Side-chain requirements of a minibinder against thymidine kinase 2

The target is thymidine kinase 2, mitochondrial-like isoform X1, from Notothenia coriiceps.

Target sequence: MHCACVSGNNSPYQQSAPVRMMERSIFSAKYIFVENLYRSGKMPEVDFAVLSEWFDWITTNIFIPVDLIVYLQTSPQTCHERLKQRSREEEKVIPLEYLESIHQLHEDWLIKKSSSPLPAPVLVIPADQNLQEMLHQYKENRDKILTASSL

Starting minibinder sequence: DPPPAISARFRALAEVLAERRSGSSREILVRSLELAIRDLREIKRLAEGGDPELADGYRFFLDMLEAQRDQFYSVSSQ

Predicted complex (target, then binder):
Amino acid sequence: MHCACVSGNNSPYQQSAPVRMMERSIFSAKYIFVENLYRSGKMPEVDFAVLSEWFDWITTNIFIPVDLIVYLQTSPQTCHERLKQRSREEEKVIPLEYLESIHQLHEDWLIKKSSSPLPAPVLVIPADQNLQEMLHQYKENRDKILTASSL
Amino acid sequence: DPPPAISARFRALAEVLAERRSGSSREILVRSLELAIRDLREIKRLAEGGDPELADGYRFFLDMLEAQRDQFYSVSSQ
Repeated sequence: MHCACVSGNNSPYQQSAPVRMMERSIFSAKYIFVENLYRSGKMPEVDFAVLSEWFDWITTNIFIPVDLIVYLQTSPQTCHERLKQRSREEEKVIPLEYLESIHQLHEDWLIKKSSSPLPAPVLVIPADQNLQEMLHQYKENRDKILTASSL
Repeated sequence: DPPPAISARFRALAEVLAERRSGSSREILVRSLELAIRDLREIKRLAEGGDPELADGYRFFLDMLEAQRDQFYSVSSQ
């Protein structure tokens, strides 16, 4: 997924804090991508049930430390446009409808907080703007987040 | 109807989960994660040749499980 999604632990100052952030993780794999496959009818119900039972057991019995979820909030239209710019020619174009479905699952989970449990607090960084502004916002907010979570 | 191998895996999963809830050791937890990875790999193998999006979904979930298992192995040497 090229669109800005949930990003995980990344610290250039490793000695400053032992903070674990969620990047491509088992939570986003289950709550976003597996959920989409199930709701769209592509995943058989038995497979979803088996996967869900393992997921529930693993997340209940194995401590998976996530200290912060960073959501790079990008509209489906911006994501679609960025993907088009990358693959100028040959395309296997990811349909806008798919990006809209994935986006809505992110919003329901990370913004509305209505669909699935949150293993950590969420920092939302709007990412429709250019990359330099996003990196600036990440640096500013990363330091605030790491300071707040250690208090 | 699901293939018989998937039905047998679902029953085996339920038995393992029931047995492992009484265990507390790190070894039991890692073994349970290994069984989950094995079972889901078989489901993925049976789904190969079908919808590429579905196969990619199983692969992504398995990659996350394998990453979690690898973290346990790196800590289990403590």

All structures and binding outcomes described here are computed predictions, not measurements.

The first step puts valine in place of Leu13, in the binder's second helix, and the variant performs about the same as the starting design in silico. Neither can be placed reliably on the target, so there are no contacts by which to judge the shorter side chain. The starting design remains the running best.

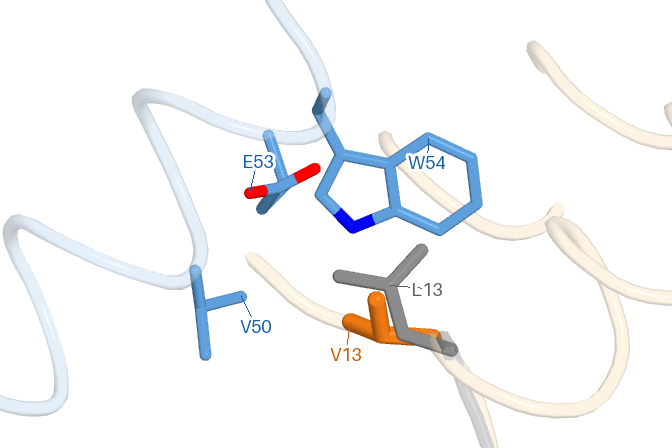
Valine (orange) in place of binder Leu13 (gray), with target Val50, Glu53 and Trp54 in blue. Throughout, dashed lines are the polar contacts of just the one model drawn; the text counts only contacts that most of the models share.

Glutamine in place of Asp39, in the third helix, outperforms the running best in silico by a wide margin. The binder now adopts a defined position, with Gln39 lying against target Trp54 and forming a hydrogen bond to it. A longer, neutral amide probably suits this largely nonpolar ring better than a short carboxylate, which is costly to remove from water. The mutation is carried forward.

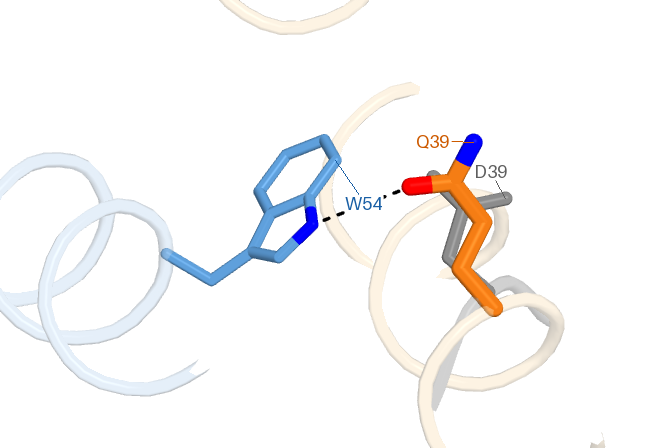
Glutamine in place of binder Asp39, beside target Trp54.

The next step combines leucine in place of Met64 with tryptophan in place of Gln68, both in the fourth helix, and greatly underperforms in silico. In the running best, Met64 rests against target Arg24, Ser25 and Ile26, and Gln68 against target Ile64, whereas the variant has no dependable placement. Branched leucine may fit less well than flexible methionine, or tryptophan may be too bulky, but the effects cannot be separated. Neither is kept.

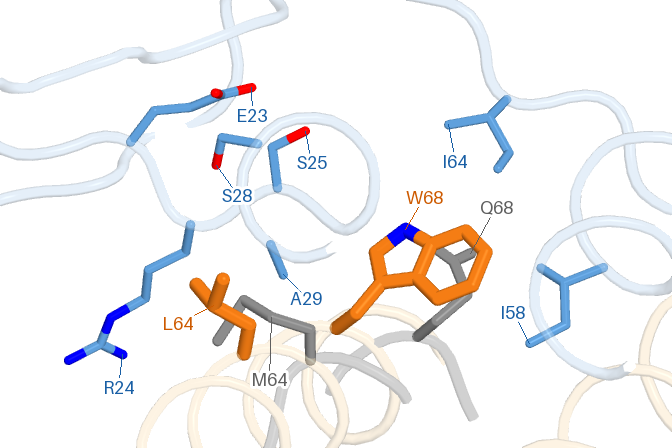
Leucine and tryptophan in place of binder Met64 and Gln68, with target residues including Arg24, Ser25 and Ile64.

With arginine in place of Leu33 in the third helix and tyrosine in place of Phe61 in the fourth, the design again underperforms heavily in silico. Leu33 ordinarily meets target Ile58 and Ile62, while Phe61 sits among target Ile26, Ala29, Lys30, Leu51 and Phe55. The variant loses its defined binding mode, plausibly because it brings a charge and a hydroxyl to mostly hydrophobic surfaces. Either could be responsible, and both are dropped.

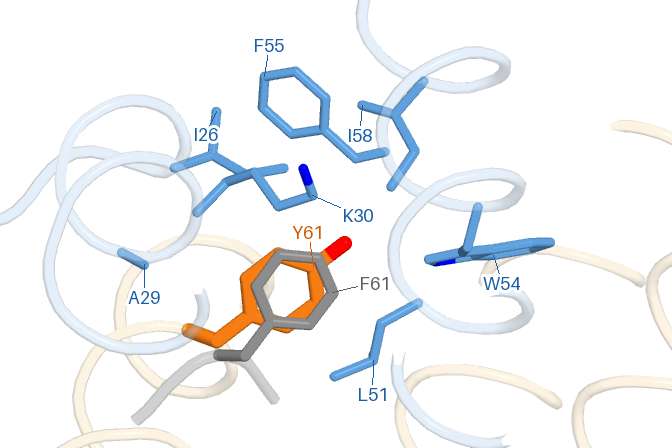
Tyrosine in place of binder Phe61, with target residues including Ile26, Leu51 and Phe55.

Threonine in place of Glu53 and methionine in place of Phe61, both in the binder's fourth helix, together underperform the running best in silico. Binder Glu53 forms a salt bridge with target Lys42 and lies against target Leu37 and Tyr98. Threonine cannot supply that charge, and methionine lacks the flat ring of phenylalanine. Either loss might explain why the modelled complex becomes uncertain, and the pair is discarded.

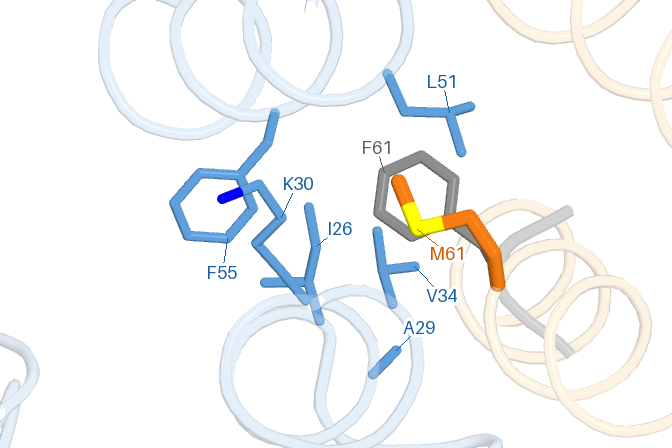
Methionine in place of binder Phe61, with target residues including Ile26, Ala29, Leu51 and Phe55.

Alanine in place of binder Leu33, paired with aspartate in place of binder Glu53, underperforms by a large margin in silico and is not kept. No reliable arrangement of the two proteins emerges. Alanine removes most of the side chain that meets target Ile58 and Ile62, while aspartate keeps its charge but may reach target Lys42 less easily. Conserving the charge is not enough in this pair, although the alanine alone could account for the result.

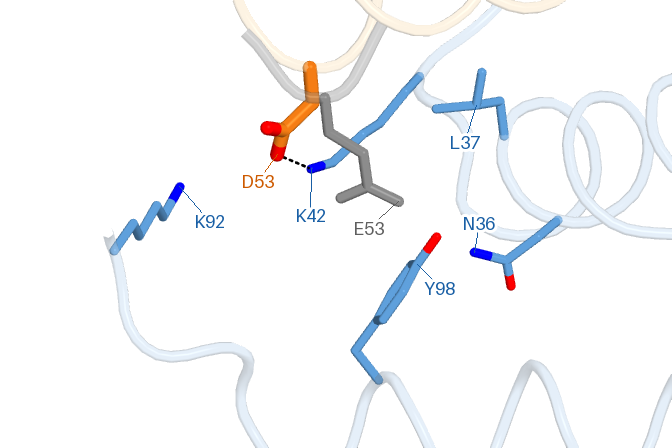
Aspartate in place of binder Glu53, with target residues including Leu37, Lys42 and Tyr98.

A single mutation in the third helix, alanine in place of Ile37, also greatly underperforms in silico. Ile37 has no persistent contact with the target, yet without it the binder cannot be positioned with confidence. Interface contacts do not explain this. The isoleucine may support the binder's own fold and so hold the contacting helices in register, and it is retained.

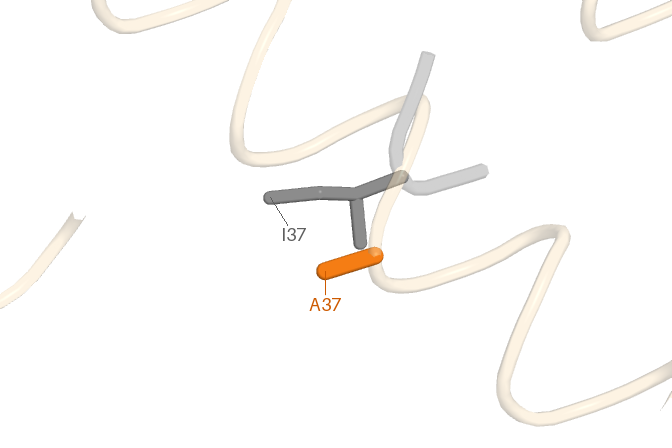
Alanine in place of binder Ile37, with no target residue near enough to be drawn.

Tryptophan in place of Ile6 in the first helix and asparagine in place of Leu35 in the third leave the design roughly level with the running best in silico. Ile6 only grazes target Val46 and Val50, whereas Trp6 rests on Val46, and Asn35 meets target Trp54 as the leucine does. Binder Leu13 and Leu17 also gain contact with target Ala49 and Glu53, respectively. The added contact brings no clear predicted benefit, and the running best stands.

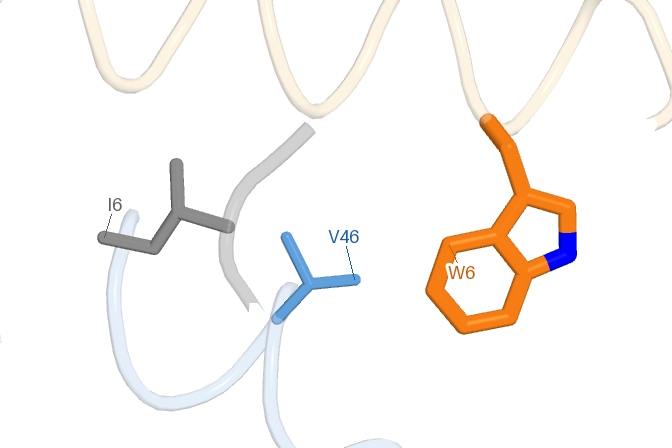
Tryptophan in place of binder Ile6 near target Val46, with the earlier binder superimposed on the new pose.

When phenylalanine stands in place of Tyr58, in the fourth helix, the design underperforms in silico. The ring still lies against target Met43, Asp47 and Leu51, but the hydrogen bond to Asp47 disappears with the hydroxyl. Binder Asp51 also loses its salt bridge to target Lys42, and binder Glu53 parts from target Leu37 and Tyr98. The hydroxyl thus appears to steady this part of the interface, and tyrosine stays.

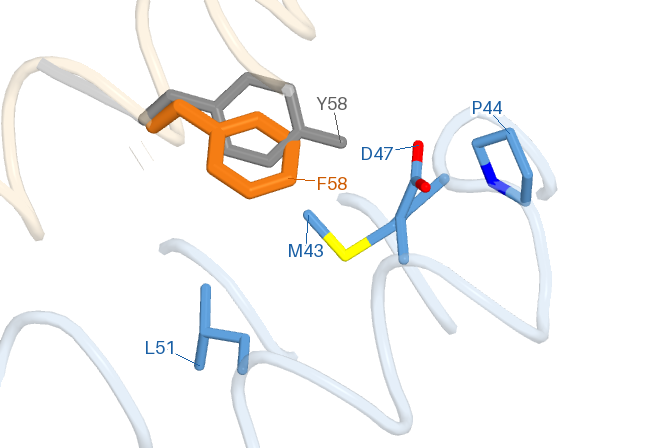
Phenylalanine in place of binder Tyr58, with target Met43, Pro44, Asp47 and Leu51.

Proline in place of Leu13 in the second helix, together with methionine in place of Ile43 in the third, strongly outperforms the running best in silico. Where Leu13 has no lasting contact, Pro13 sits against target Val50, Glu53 and Trp54. Binder Met43 meets target Asp47 and Val50, as the isoleucine does. Elsewhere, binder Leu17 gains target Trp57 and binder Gln68 gains target Ile62, while binder Phe61 and Leu65 lose target Ala29 and Ile26, respectively. Proline often disrupts helices, but here its compact ring may let the second helix settle against the target, and flexible methionine may adapt well to the same face. The credit cannot be divided, and both are carried forward.

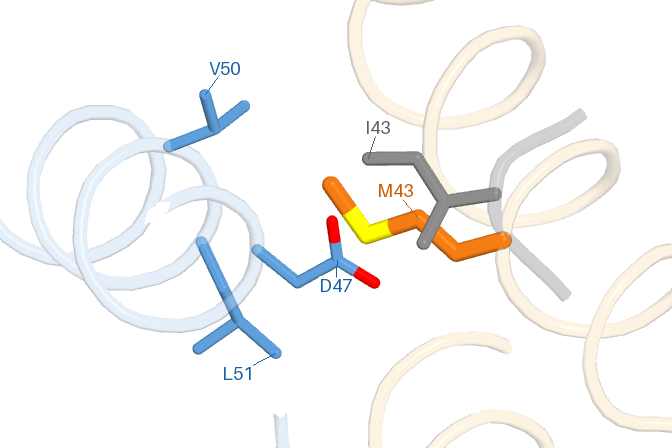
Methionine in place of binder Ile43, with target Asp47, Val50 and Leu51.

Tyrosine in place of Asp51, in the loop before the fourth helix, underperforms this new running best in silico. The salt bridge to target Lys42 is lost, and the tyrosine finds no stable partner. The binder shifts: its Leu29 and Leu33 reach target Asn61 and Ile62, but its Glu53 leaves target Leu37 and Tyr98, and its Leu54 leaves Lys42. An acidic group seems more useful beside this lysine than an aromatic ring, and aspartate is retained.

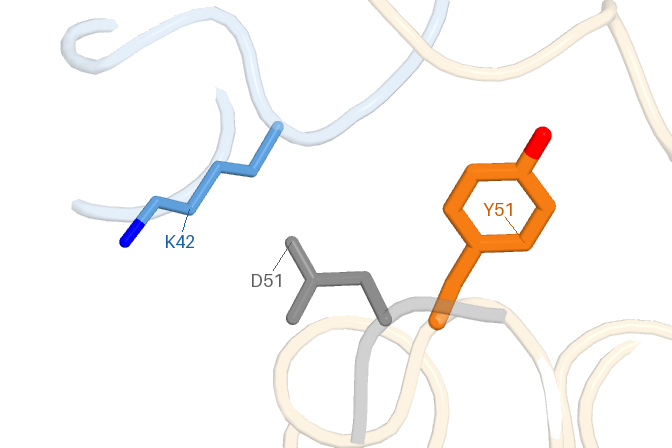
Tyrosine in place of binder Asp51, near target Lys42.

Arginine in place of Ala5, in the first helix, makes little difference in silico and is not adopted. The alanine has no consistent contact, and the arginine merely brushes target Val46, which suggests a position at the margin of the interface.

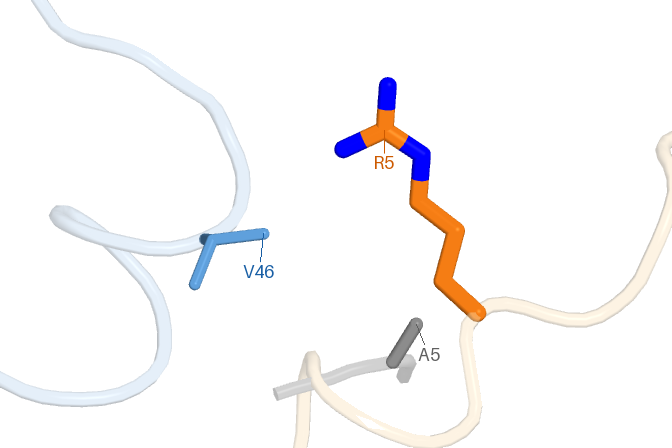
Arginine in place of binder Ala5, near target Val46.

A step introducing serine in place of Ala36, in the third helix, underperforms in silico. Serine keeps the alanine's contact with target Trp54 and adds a hydrogen bond to it, but the binder moves. Its Leu29 and Leu33 now meet Trp54, and its Gln39 forms a hydrogen bond to target Asp47. Meanwhile binder Pro13 loses target Val50 and Glu53, and binder Leu17 loses Trp54. The new polar contacts apparently fail to repay the disturbed fit of the second helix, and alanine stays.

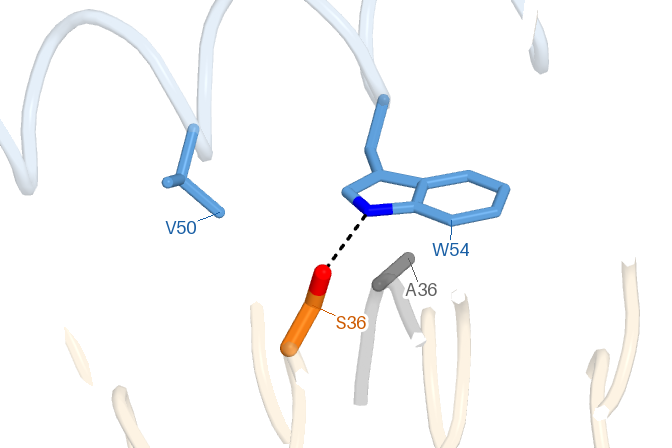
Serine in place of binder Ala36 near target Val50 and Trp54, with the earlier binder superimposed on the new pose.

With tyrosine in place of Phe10, in the loop after the first helix, the design approximately matches the running best in silico. Phenylalanine skims target Asp47 and Val50, while tyrosine lies more fully against Val50, and binder Asp51 adds close contact with target Lys42. These adjustments seem to matter little, and the mutation is set aside.

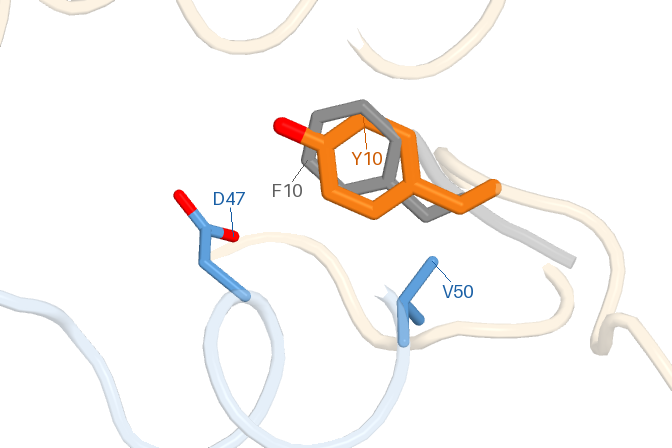
Tyrosine in place of binder Phe10, with target Asp47 and Val50.

Glutamine in place of Arg9, in the first helix, is likewise about neutral in silico. A salt bridge to target Asp47 disappears and binder Met43 loses target Val50, while binder Leu29 gains target Asn61. This salt bridge therefore appears dispensable, although the running best keeps its arginine.

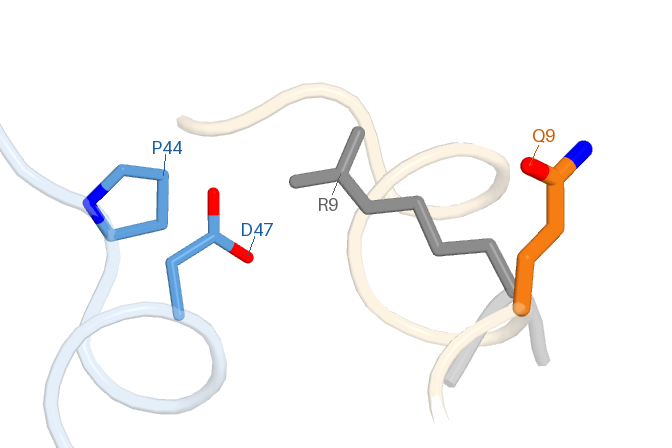
Glutamine in place of binder Arg9, with target Pro44 and Asp47.

Valine in place of Leu35, in the third helix, outperforms the running best in silico. Leucine makes only glancing contact with target Trp54 at this stage, whereas valine rests against the ring. Asparagine at this position also meets Trp54, without benefit, though in an earlier design and alongside another mutation. The gain may therefore depend on a side chain that is both compact and nonpolar. Valine is carried forward.

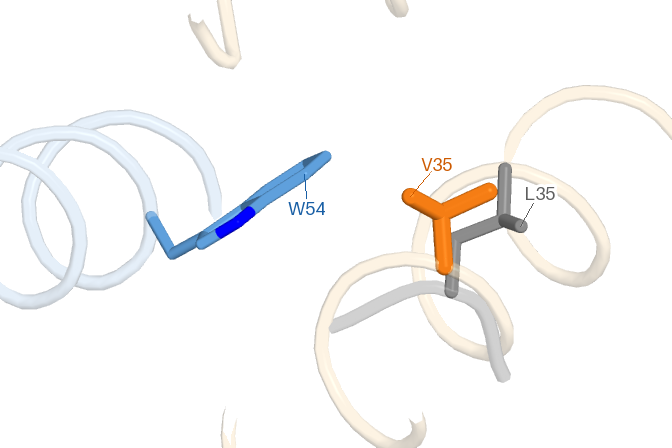
Valine in place of binder Leu35, beside target Trp54.

Glutamine in place of Met64, in the fourth helix, performs on a par with the running best in silico. It preserves the contacts with target Ser25 and Ile26, and binder Phe61 regains target Ala29. A flexible side chain of similar length seems sufficient here, even a polar one. The running best is unchanged.

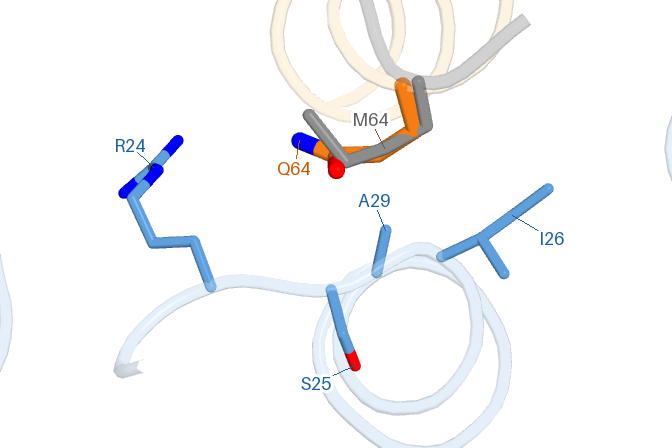
Glutamine in place of binder Met64, with target Arg24, Ser25, Ile26 and Ala29.

Restoring leucine in place of binder Pro13 and isoleucine in place of binder Met43 gives a design that greatly underperforms in silico. Leu13 touches target Val50 and Trp54 and makes a backbone hydrogen bond to the latter, but lacks the proline's contact with target Glu53. Ile43 does not sustain the methionine's contacts with target Asp47 and Val50. New contacts from binder Phe10 to target Val50 and from binder Gln68 to target Ile64 evidently do not compensate. The reversal is rejected, and it supports the value of the pair without showing which member matters more.

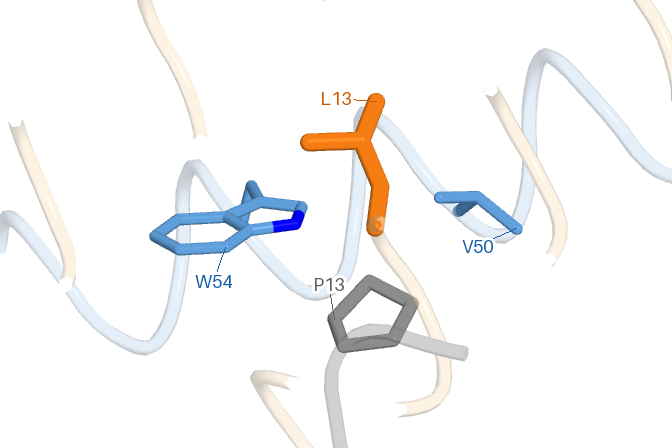
Leucine in place of binder Pro13 near target Val50 and Trp54, with the earlier binder superimposed on the new pose.

The best design overall carries proline in place of Leu13, valine in place of Leu35, glutamine in place of Asp39 and methionine in place of Ile43. It far outperforms the starting design in silico, and its interface is predicted with confidence.

Final minibinder sequence: DPPPAISARFRAPAEVLAERRSGSSREILVRSLEVAIRQLREMKRLAEGGDPELADGYRFFLDMLEAQRDQFYSVSSQ

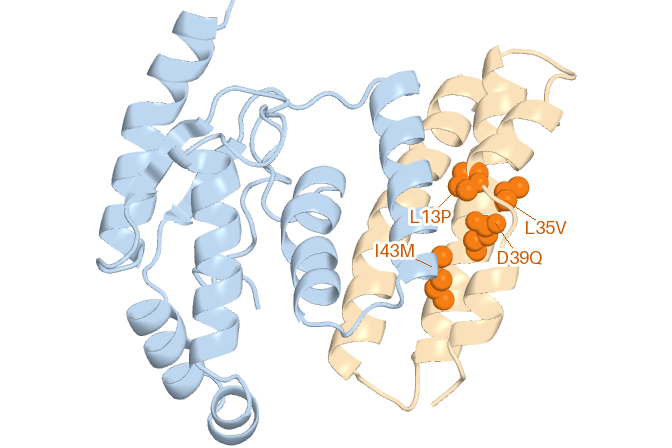
The whole final complex, with the target in pale blue, the binder in pale orange and the side chains that differ from the start as orange spheres.

The predictions favor a binder that closely surrounds target Trp54 and covers the neighboring Val50 and Trp57. On the binder, this means a neutral hydrogen-bonding amide at position 39 and compact nonpolar residues at 35 and 36, with Pro13 and Met43 favored as a pair. Binder Val16, Leu17, Leu29 and Ser32 complete this patch in the model, although their roles are untested.

Along the binder's fourth helix and the preceding loop, the predictions favor Tyr58 with its hydroxyl bonded to target Asp47, and an acidic Asp51 beside target Lys42. They also support keeping binder Glu53 by that lysine, Phe61 against target Ile26, Leu51 and Phe55, and a hydrophobic Leu33 in the third helix, though this evidence comes only from paired mutations. Binder position 64 accepts methionine or glutamine, and positions 5, 6, 9 and 10 tolerate the substitutions tried.

The predictions disfavor a carboxylate at binder position 39, a hydroxyl at 36, removal of the polar groups at 51 and 58, and truncation of Ile37, even though it lies outside the interface. An extra contact or hydrogen bond does not by itself improve predicted binding, particularly when it displaces the close nonpolar fit around target Trp54.